Reading an antibody interface with a DUF2914 protein

We start with an antibody Fv modelled against the strands and nearby loops of its target, a DUF2914 domain-containing protein from Cytophagales. Every structure and outcome here is a computed prediction, untested by experiment.

Target sequence: MTFEPTSQLLAFVLPMSFRKGDLTFSRATNARDEIHISVAPDTKPRHVVSTAQLAKGIWRVVLNWSDGRLQYHDEKEISVV

Starting design: VH: QVQLVQSGAEVKKPGSSVKVSCKASGGSIISYAISWVRQAPGQGLEWMGWILPIFGYTNYAQKFQGRVIITADESSNTAYMELNSLKSEDTAVYYCAKGHLWLIPDTGGGIVYHIDIWGQGTMVTVSS VL: DIVLTQTPLSLPVSLGDQASISCRSSQSLDEDFGDTYLHWYLQKPGQSPKLLIYKASNRESGVPDRFSGSGSGTDFTLKISRVEAEDLGVYFCSQGNYTYPQTFGAGTKLELK

The predicted pose of the binder on its target:
Amino acid sequence: MTFEPTSQLLAFVLPMSFRKGDLTFSRATNARDEIHISVAPDTKPRHVVSTAQLAKGIWRVVLNWSDGRLQYHDEKEISVV
Amino acid sequence: QVQLVQSGAEVKKPGSSVKVSCKASGGSIISYAISWVRQAPGQGLEWMGWILPIFGYTNYAQKFQGRVIITADESSNTAYMELNSLKSEDTAVYYCAKGHLWLIPDTGGGIVYHIDIWGQGTMVTVSS
Amino acid sequence: DIVLTQTPLSLPVSLGDQASISCRSSQSLDEDFGDTYLHWYLQKPGQSPKLLIYKASNRESGVPDRFSGSGSGTDFTLKISRVEAEDLGVYFCSQGNYTYPQTFGAGTKLELK
């Protein structure tokens, strides 16, 4: 995952074979307060999500996805200013 | 599972205000997209606005801009909708509802939602 | 705002009939990457609405397979292959996204002849 703070975007690439995706945003200081955003298969491998509406602070972002056989995990901490 | 339980029916006079509560169980209210939708007797559904508390974001339908306030309180696990300057036309059942969020491709990272859980509704009657 | 037009507004049926309900939007509901954000709800008498179909064709968990959704662009259809008594009520289509107001069709009342 790549955070682009000037553009207010978080970008990630998934293989065209993925079946399900879940993107989770949580506060770095309180992992119990989290929001899940579903990611569906698409004709393009690059996906973006806007960070323009996130409150300022440190966010933990988790991408979980599956190709139907295995589960995959990626994680990034971002600082929204 | 997630449940939304709303406050009881209210009878109000024109010009007054109403504040309807929506208590969540089975999860944290601040982690939900909460919409408010009303239904006048014998009529269809009308979206009023929504809140996404973890993002600090609220959005109101233009028709209600300036009259509606939607809030969420983490400590009570409750969302609220306050409608001011009530008119007889505001007589309706008011629903709170939880959304499931989806990432929209090619919209600069936009998010859509569909409502998956509805509260039981709160009848608000505005009469003299 | 996106206007959703449902037809018919009233659909009298006998139990066991097939039923078909149409929803037409004033703008395409397709996203560039093939997703369609049109949803169907059932409101039984005296109850709150409940989700049946999301994203045009996906049945919500616990919804019987006699319900099916189809369509893309501006034209969408909900079908019930064999109407049962528990299916009576008002059906609404809906759309909405984060930046645009959510809107609903006027409803189609499925009722006994």
């Amino acid at each position: 995952m790549t955070f682009e703070p000037t553009s207010q975007l978080l970008a990630f690439v998934l293989p065209m074979s993925f079946r399900k995706g879940d993107l989770t945003f949580s506060r770095a200081t309180n992992a119990r307060d989290e929001i899940h955003i579903s990611v569906a298969p698409d004709t393009k491998p690059r996906h973006v999500v806007s960070t323009a509406q996130l409150a300022k602070g440190i966010w933990r972002v988790v991408l979980n996805w599956s190709d139907g056989r295995l589960q995959y995990h990626d994680e990034k901490e971002i600082s929204v200013v | 599972q997630v449940q939304l339980v709303q406050s009881g029916a209210e009878v109000k006079k024109p010009g007054s205000s109403v504040k309807v509560s929506c208590k969540a169980s089975g999860g944290s209210i601040i982690s939900y997209a909460i919409s408010w939708v009303r239904q006048a007797p014998g009529q269809g559904l009308e979206w009023m606005g929504w809140i996404l508390p973890i993002f600090g974001y609220t959005n109101y339908a233009q028709k209600f801009q300036g009259r509606v306030i939607i809030t969420a309180d983490e400590s009570s696990n409750t969302a609220y909708m306050e409608l001011n300057s009530l008119k007889s036309e505001d007589t309706a059942v008011y629903y709170c509802a939880k959304g499931h969020l989806w990432l929209i491709p090619d919209t600069g990272g936009g998010i859509v939602y569909h409502i998956d859980i509805w509260g039981q509704g709160t009848m608000v009657t505005v009469s003299s | 705002d996106i206007v959703l037009t449902q037809t018919p507004l009233s659909l009298p049926v006998s139990l066991g009939d097939q039923a078909s309900i149409s929803c037409r939007s004033s703008q395409s509901l397709d996203e560039d990457f093939g997703d369609t954000y049109l949803h169907w709800y059932l409101q039984k008498p005296g109850q709150s609405p409940k989700l049946l179909i999301y994203k045009a064709s996906n049945r919500e968990s616990g919804v019987p397979d006699r319900f099916s959704g189809s369509g893309s662009g501006t034209d969408f259809t909900l079908k019930i292959s064999r109407v049962e008594a528990e299916d009576l009520g008002v059906y609404f289509c809906s759309q909405g996204n984060y930046t645009y107001p959510q809107t609903f069709g006027a409803g189609t009342k499925l009722e006994l002849k």

Binder residues are marked VH or VL and numbered sequentially along each chain. CDR-H2 rests on a hydrophobic patch formed by target F25, I35, L54 and W59. CDR-H3 pairs its backbone with target S38 and S50, CDR-H1 lies beside target D33 and E34, and VL reaches target D42, K44 and Q53. Each mutant is made from, and compared with, the best design so far: the parent.

VH F55 rests against target F25, I35 and L54, while VH G109 shares a backbone hydrogen bond with target S50. Would the VH F55S, G109V mutant bind less well than the parent?

Prediction: Yes, less well. No reliable pose emerges. Serine may leave the hydrophobic patch uncovered, or valine may strain a backbone shape suited to glycine.

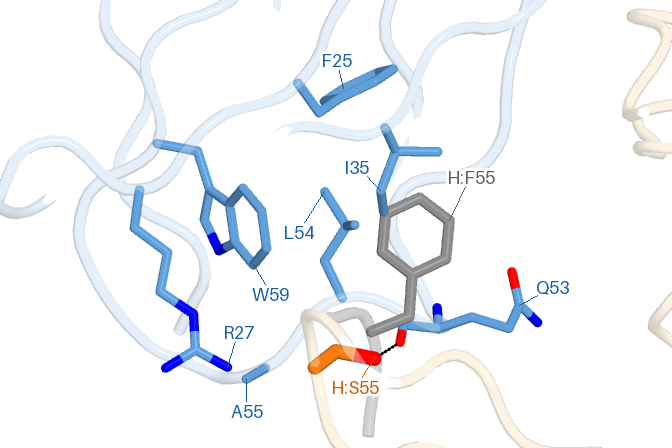
VH F55S near target F25, I35 and L54, with the old side chain gray, the new one orange and target residues blue. Throughout, dashed lines are the polar contacts of just the one model drawn; a bond that most other predictions lack is treated as absent in the text.

VH L52 touches target I35, and VH I54 touches target D33, E34, I35 and W59. How does the VH L52Y, I54F mutant fare?

Prediction: It fares far worse. Its placement is uncertain. The rings may crowd a space suited to smaller side chains, though this pair cannot tell us which matters.

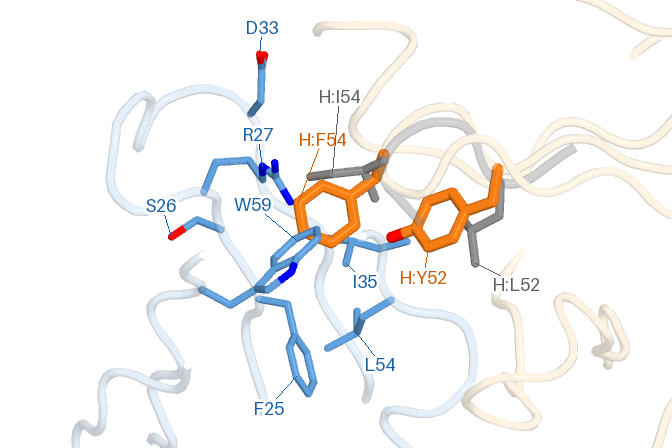
VH I54F and L52Y, overlaid on the parent's pose, near target D33, I35 and W59.

VH F55 covers the hydrophobic patch, while VH L101 touches target I35 and I37 and pairs backbones with target S38. Would VH F55L with L101M help or hurt?

Prediction: Hurt. The complex has no dependable pose. Both replacements are hydrophobic, which suggests that size or shape also matters at one or both positions.

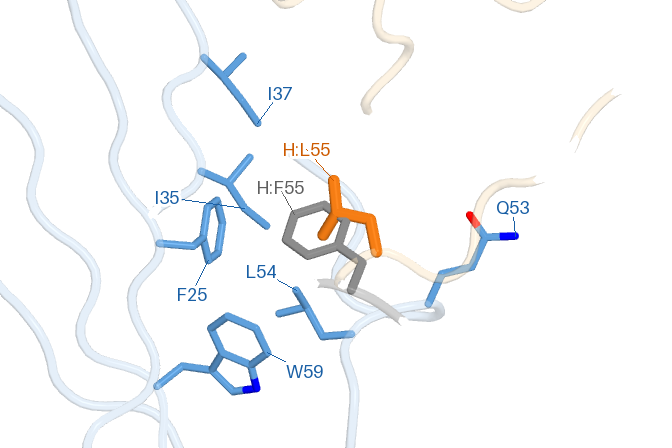
VH F55L near target F25, I35, I37 and L54.

VH S31 hydrogen-bonds to the backbone of target E34, and VH F55 meets target F25, I35 and L54. Is it true that the VH S31N, F55G mutant binds more poorly?

Prediction: Yes, more poorly. We have no trustworthy contacts to inspect. Glycine removes the entire ring, a plausible cost, but asparagine could contribute too.

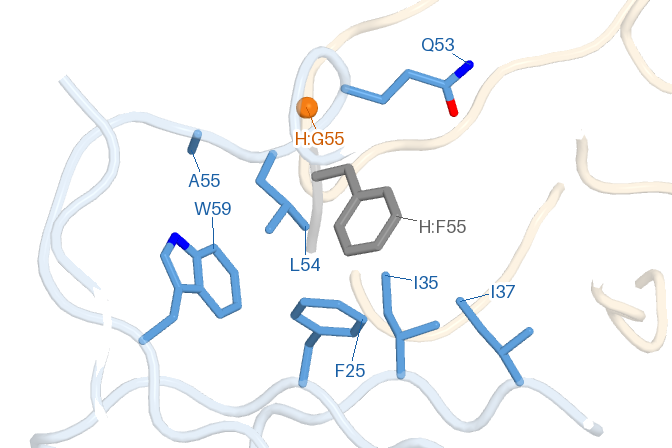
VH F55G near target F25, I35 and L54.

VH P105 touches target D42, and VL F33 touches target D42 and K44. If we built VH P105L with VL F33V, would it beat the parent?

Prediction: Probably not; they would be about even, so the parent stays. Both new residues still touch target D42, with leucine adding target H47 and valine trading target K44 for T43. This polar region seems tolerant of different shapes, unless the effects cancel.

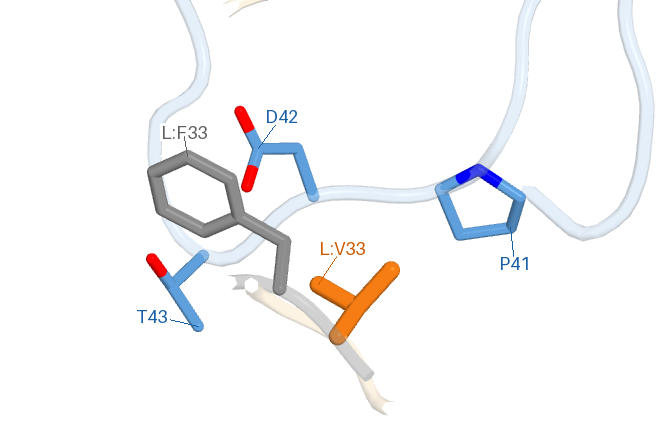
VL F33V near target P41, D42 and T43, with the parent overlaid on the mutant's pose.

VH L103 nestles against target F12, V48 and V49, its backbone bonded to that of target S38. Would the VH L103Y mutant bind less well?

Prediction: Yes, it would bind less well. No convincing pose is found. Tyrosine is probably too long or too polar for this hydrophobic spot, and could disturb the backbone pairing.

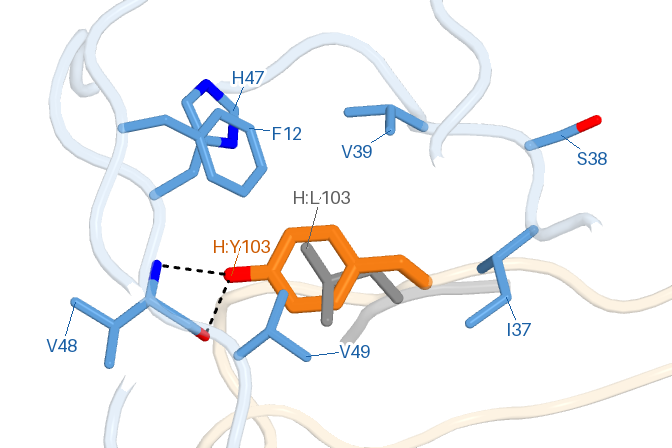
VH L103Y near target F12, S38, V48 and V49.

VH W102 lies over target S38 and A40. How does VH W102Q compare with the parent?

Prediction: It fares worse. The binding arrangement is unresolved. A flexible, polar glutamine presumably covers these small residues less well than a flat ring does.

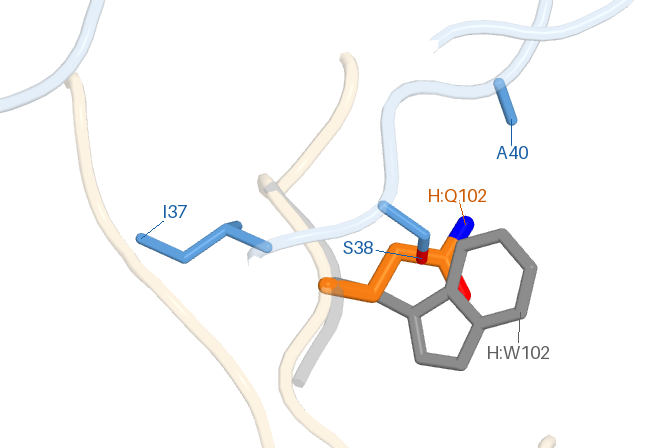
VH W102Q near target I37, S38 and A40.

VH S31 bonds to the backbone of target E34, and VH F55 sits on the hydrophobic patch. Would VH S31E with F55I help or hurt?

Prediction: Hurt, and badly. The Fv cannot be placed with confidence. Glutamate may be repelled by target D33 and E34, and isoleucine may fill the patch poorly; we cannot separate the two.

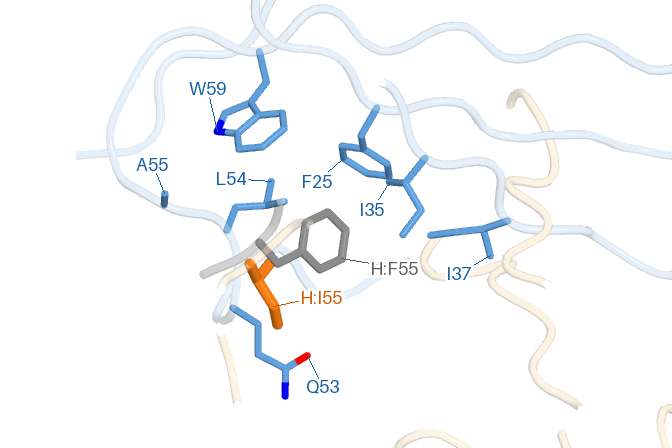
VH F55I, overlaid on the parent's pose, near target F25, I35 and L54.

VH I54 contacts target D33, E34, I35 and W59, while VH W102 covers target S38 and A40. Is it true that the VH I54L, W102Y mutant binds more poorly?

Prediction: No, it binds more strongly, and becomes the parent. Leucine keeps the same neighbours, and tyrosine keeps target S38 but leaves A40. VH L103 gains target V39, while VH L101 loses target I35. Together, these conservative edits may let the loops settle more comfortably.

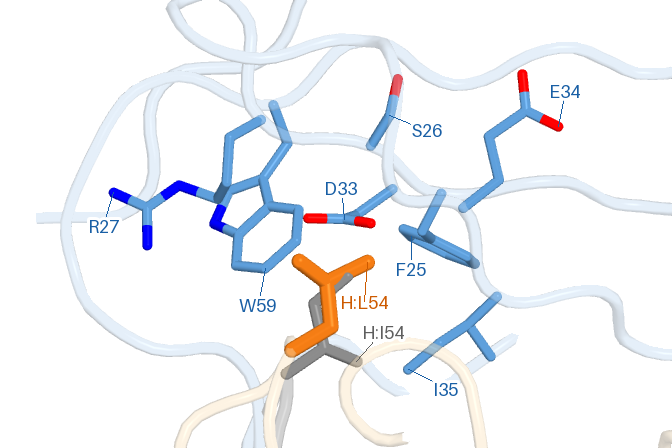
VH I54L near target D33, E34, I35 and W59.

VH L54 now lies against target D33, E34, I35 and W59. If VH L54F were built, would it beat the parent?

Prediction: Probably not; it would fall far short. It yields no reliable pose. Phenylalanine here again accompanies a large loss, this time alone, suggesting a niche that fits leucine or isoleucine but cannot take a ring.

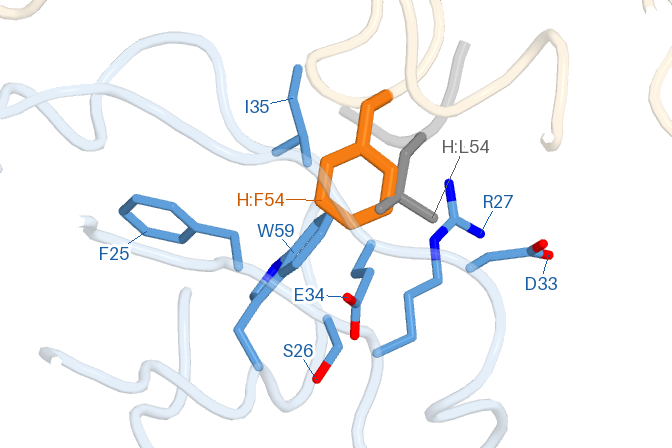
VH L54F near target D33, E34, I35 and W59.

Neither VH H114 nor VL P101 touches the target consistently. Would the mutant with VH H114Y and VL P101Y bind less well?

Prediction: No, it would bind better, and both edits carry forward. Neither tyrosine makes lasting contact. Elsewhere, VL Y100 gains a hydrogen bond to target Q53, while packing is lost between VL Y98 and target Q53 and between VL F33 and target D42. These contacts do not clearly explain the gain; an indirect effect on loop shape is possible.

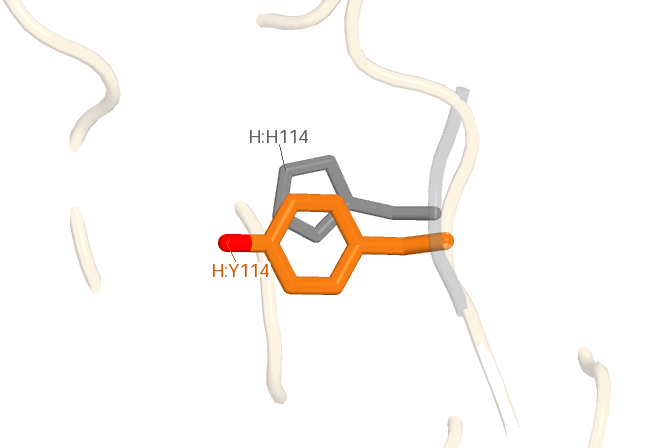
VH H114Y, with no target residue near enough to draw.

VH D106 forms a salt bridge with target K44 but also sits near the like-charged target D42, while VL D32 has no regular target partner. How does VH D106S with VL D32L fare?

Prediction: It fares worse. Serine only grazes target D42, and leucine finds no steady partner. Losing the salt bridge may outweigh any relief from repulsion, although the VL edit could matter indirectly.

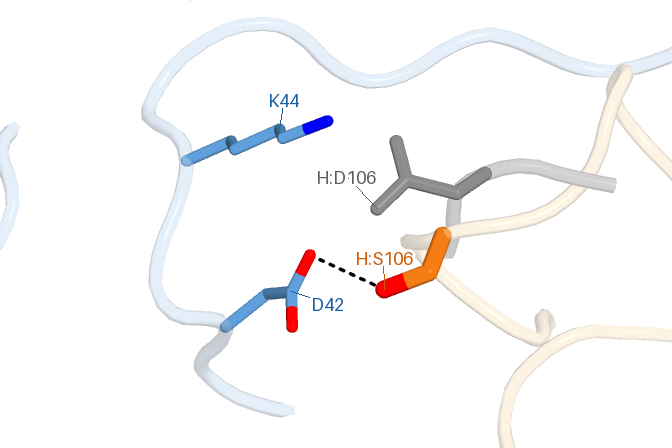
VH D106S near target D42 and K44.

VH F55 now touches target F25, I35, L54 and W59 and pairs backbones with target A55. VH L101 touches target I37, its backbone bonded to target S38. Would VH F55V with L101G help or hurt?

Prediction: Hurt, by a wide margin. No pose is dependable. Both edits remove hydrophobic bulk, and glycine may also loosen the paired stretch of CDR-H3.

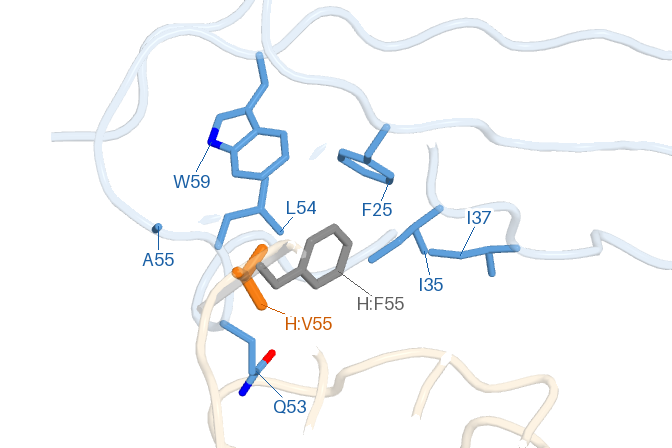
VH F55V, overlaid on the parent's pose, near target F25, I35, L54 and W59.

VH G56 and VH T107 make no persistent contact with the target. Is it true that the VH G56N, T107E mutant binds more poorly?

Prediction: No, it binds more strongly, and is our new parent. Asparagine brushes target A55, and glutamate brushes target L9 and V48. VH F55 gains target I37 but loses its backbone bond to target A55, and VL Y100 loses its bond to target Q53. Such mixed changes leave the cause unclear.

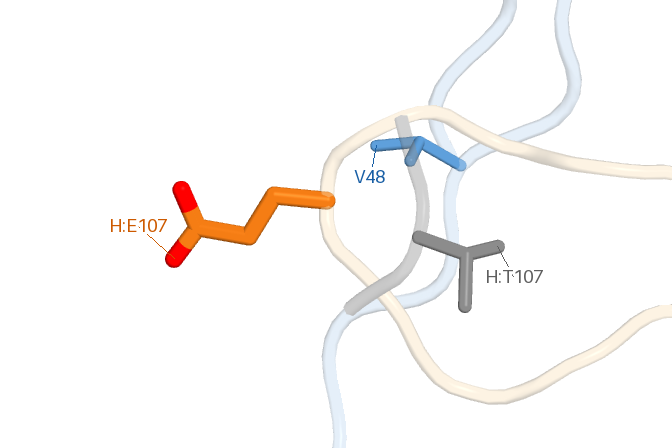
VH T107E near target V48, with the parent overlaid on the mutant's pose.

VH I111 presses against target I37 and V49, while VL F33 just reaches target D42. If we built VH I111L with VL F33Y, would it beat the parent?

Prediction: Probably not; it would fall short. Leucine keeps the same partners, and tyrosine skims target D42 and T43. The contacts change too little to explain the loss.

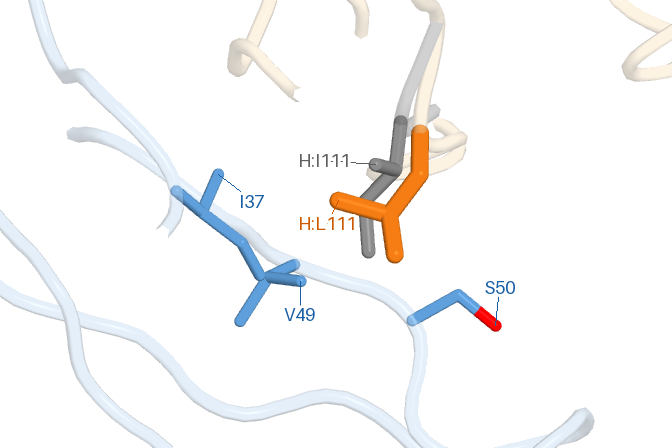
VH I111L near target I37, V49 and S50.

VH L52 leans on target I35. Would the VH L52D mutant bind less well than the parent?

Prediction: Yes, far less well. Its position on the target is uncertain. Aspartate probably pays heavily for shedding water beside a hydrophobic residue that cannot balance its charge.

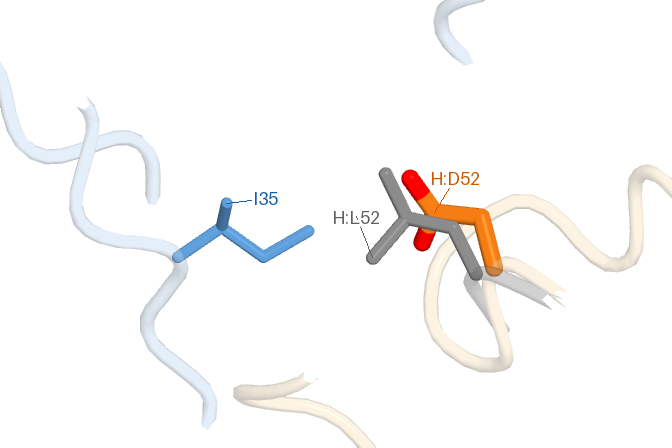
VH L52D, overlaid on the parent's pose, near target I35.

VH F55 currently contacts target F25, I35, I37 and L54. How does VH F55W fare against the parent?

Prediction: It fares better, and becomes the parent. Tryptophan keeps those partners, adds target V49 and Q53, and hydrogen-bonds to the backbone of target S50. VH L54 and N56 gain bonds to the backbones of target A55 and Q53, respectively. Some packing goes: VH L52 leaves target I35, VH L54 leaves target E34, and VH L103 leaves target F12. The larger ring likely fills the patch more fully, while its NH offers a donor that phenylalanine lacks.

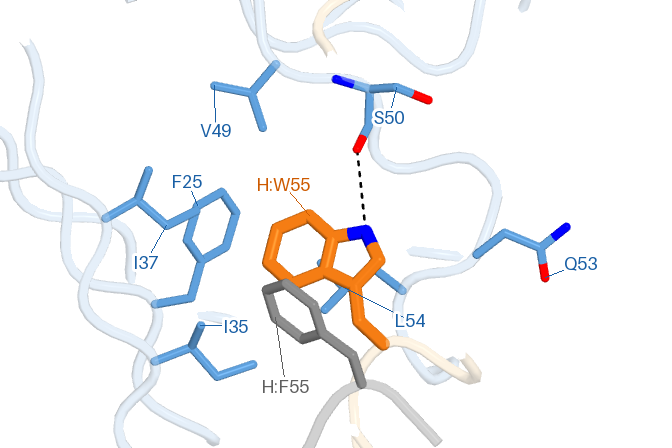
VH F55W near target F25, I35, I37, V49, S50, Q53 and L54.

VH S28 hydrogen-bonds to target D33, while VH L101 touches target I37 and bonds through its backbone to target S38. Would VH S28Y with L101F help or hurt?

Prediction: Hurt, severely. No credible pose results. Tyrosine may break the serine's hydrogen bond, or phenylalanine may push the paired backbones apart.

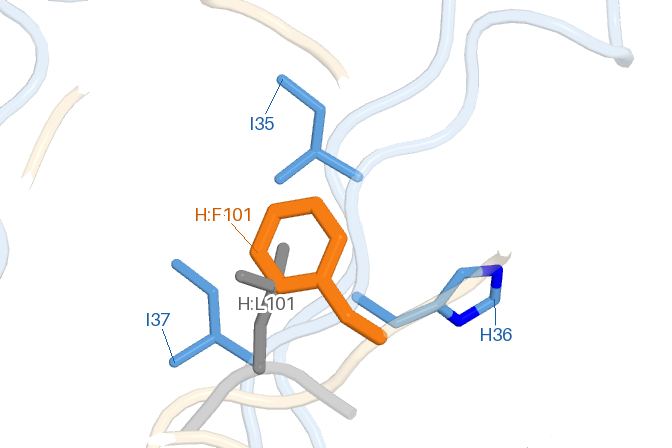
VH L101F near target I35, H36 and I37.

The best design overall carries VH I54L, F55W, G56N, W102Y, T107E and H114Y, together with VL P101Y. It is predicted to bind far better than the starting design, and its interface is modelled with confidence.

Final design: VH: QVQLVQSGAEVKKPGSSVKVSCKASGGSIISYAISWVRQAPGQGLEWMGWILPLWNYTNYAQKFQGRVIITADESSNTAYMELNSLKSEDTAVYYCAKGHLYLIPDEGGGIVYYIDIWGQGTMVTVSS VL: DIVLTQTPLSLPVSLGDQASISCRSSQSLDEDFGDTYLHWYLQKPGQSPKLLIYKASNRESGVPDRFSGSGSGTDFTLKISRVEAEDLGVYFCSQGNYTYYQTFGAGTKLELK

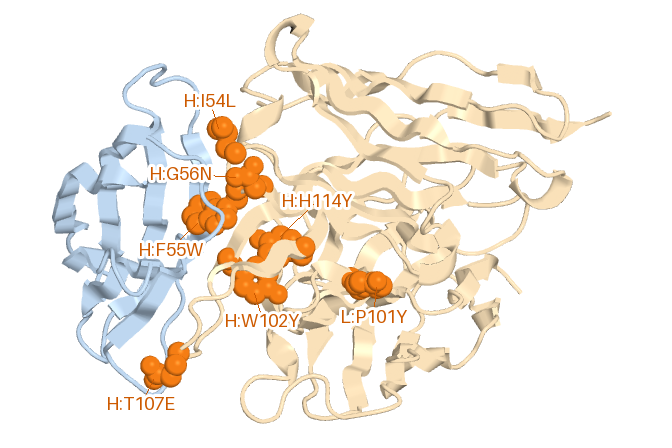
The whole final complex, with the target pale blue, the binder pale orange and side chains that differ from the start as orange spheres.

So what does this target want from a binder? The predictions favor a large aromatic at VH 55, best of all tryptophan, covering the patch around target F25, I35, I37 and L54. Every mutant with a smaller residue there does worse, though each carries a second edit. Next door, they favor an aliphatic side chain at VH 54, where leucine finally meets target R27, D33 and W59, and they favor keeping VH L52.

In CDR-H3, the favored design pairs the backbones of VH L101 and L103 with target S38, and that of VH G109 with target S50. Those leucines and VH I111 cover hydrophobic strand residues, with an aromatic at VH 102 lying over target S38. Polar contacts surround this core: VH S28 and S31 bond to target D33 and E34, VH N56 bonds to target Q53, and VH E107 ends up in a salt bridge with target K44. The tyrosines at VH 114 and VL 101 are favored as a pair, despite making no steady contact.

The predictions argue against aspartate at VH 52, phenylalanine at VH 54, glutamine at VH 102 and tyrosine at VH 103, each tested alone. More tentatively, from paired edits, they discourage replacing VH L101, removing the charge of VH D106, or putting an acid at VH 31 beside target D33 and E34.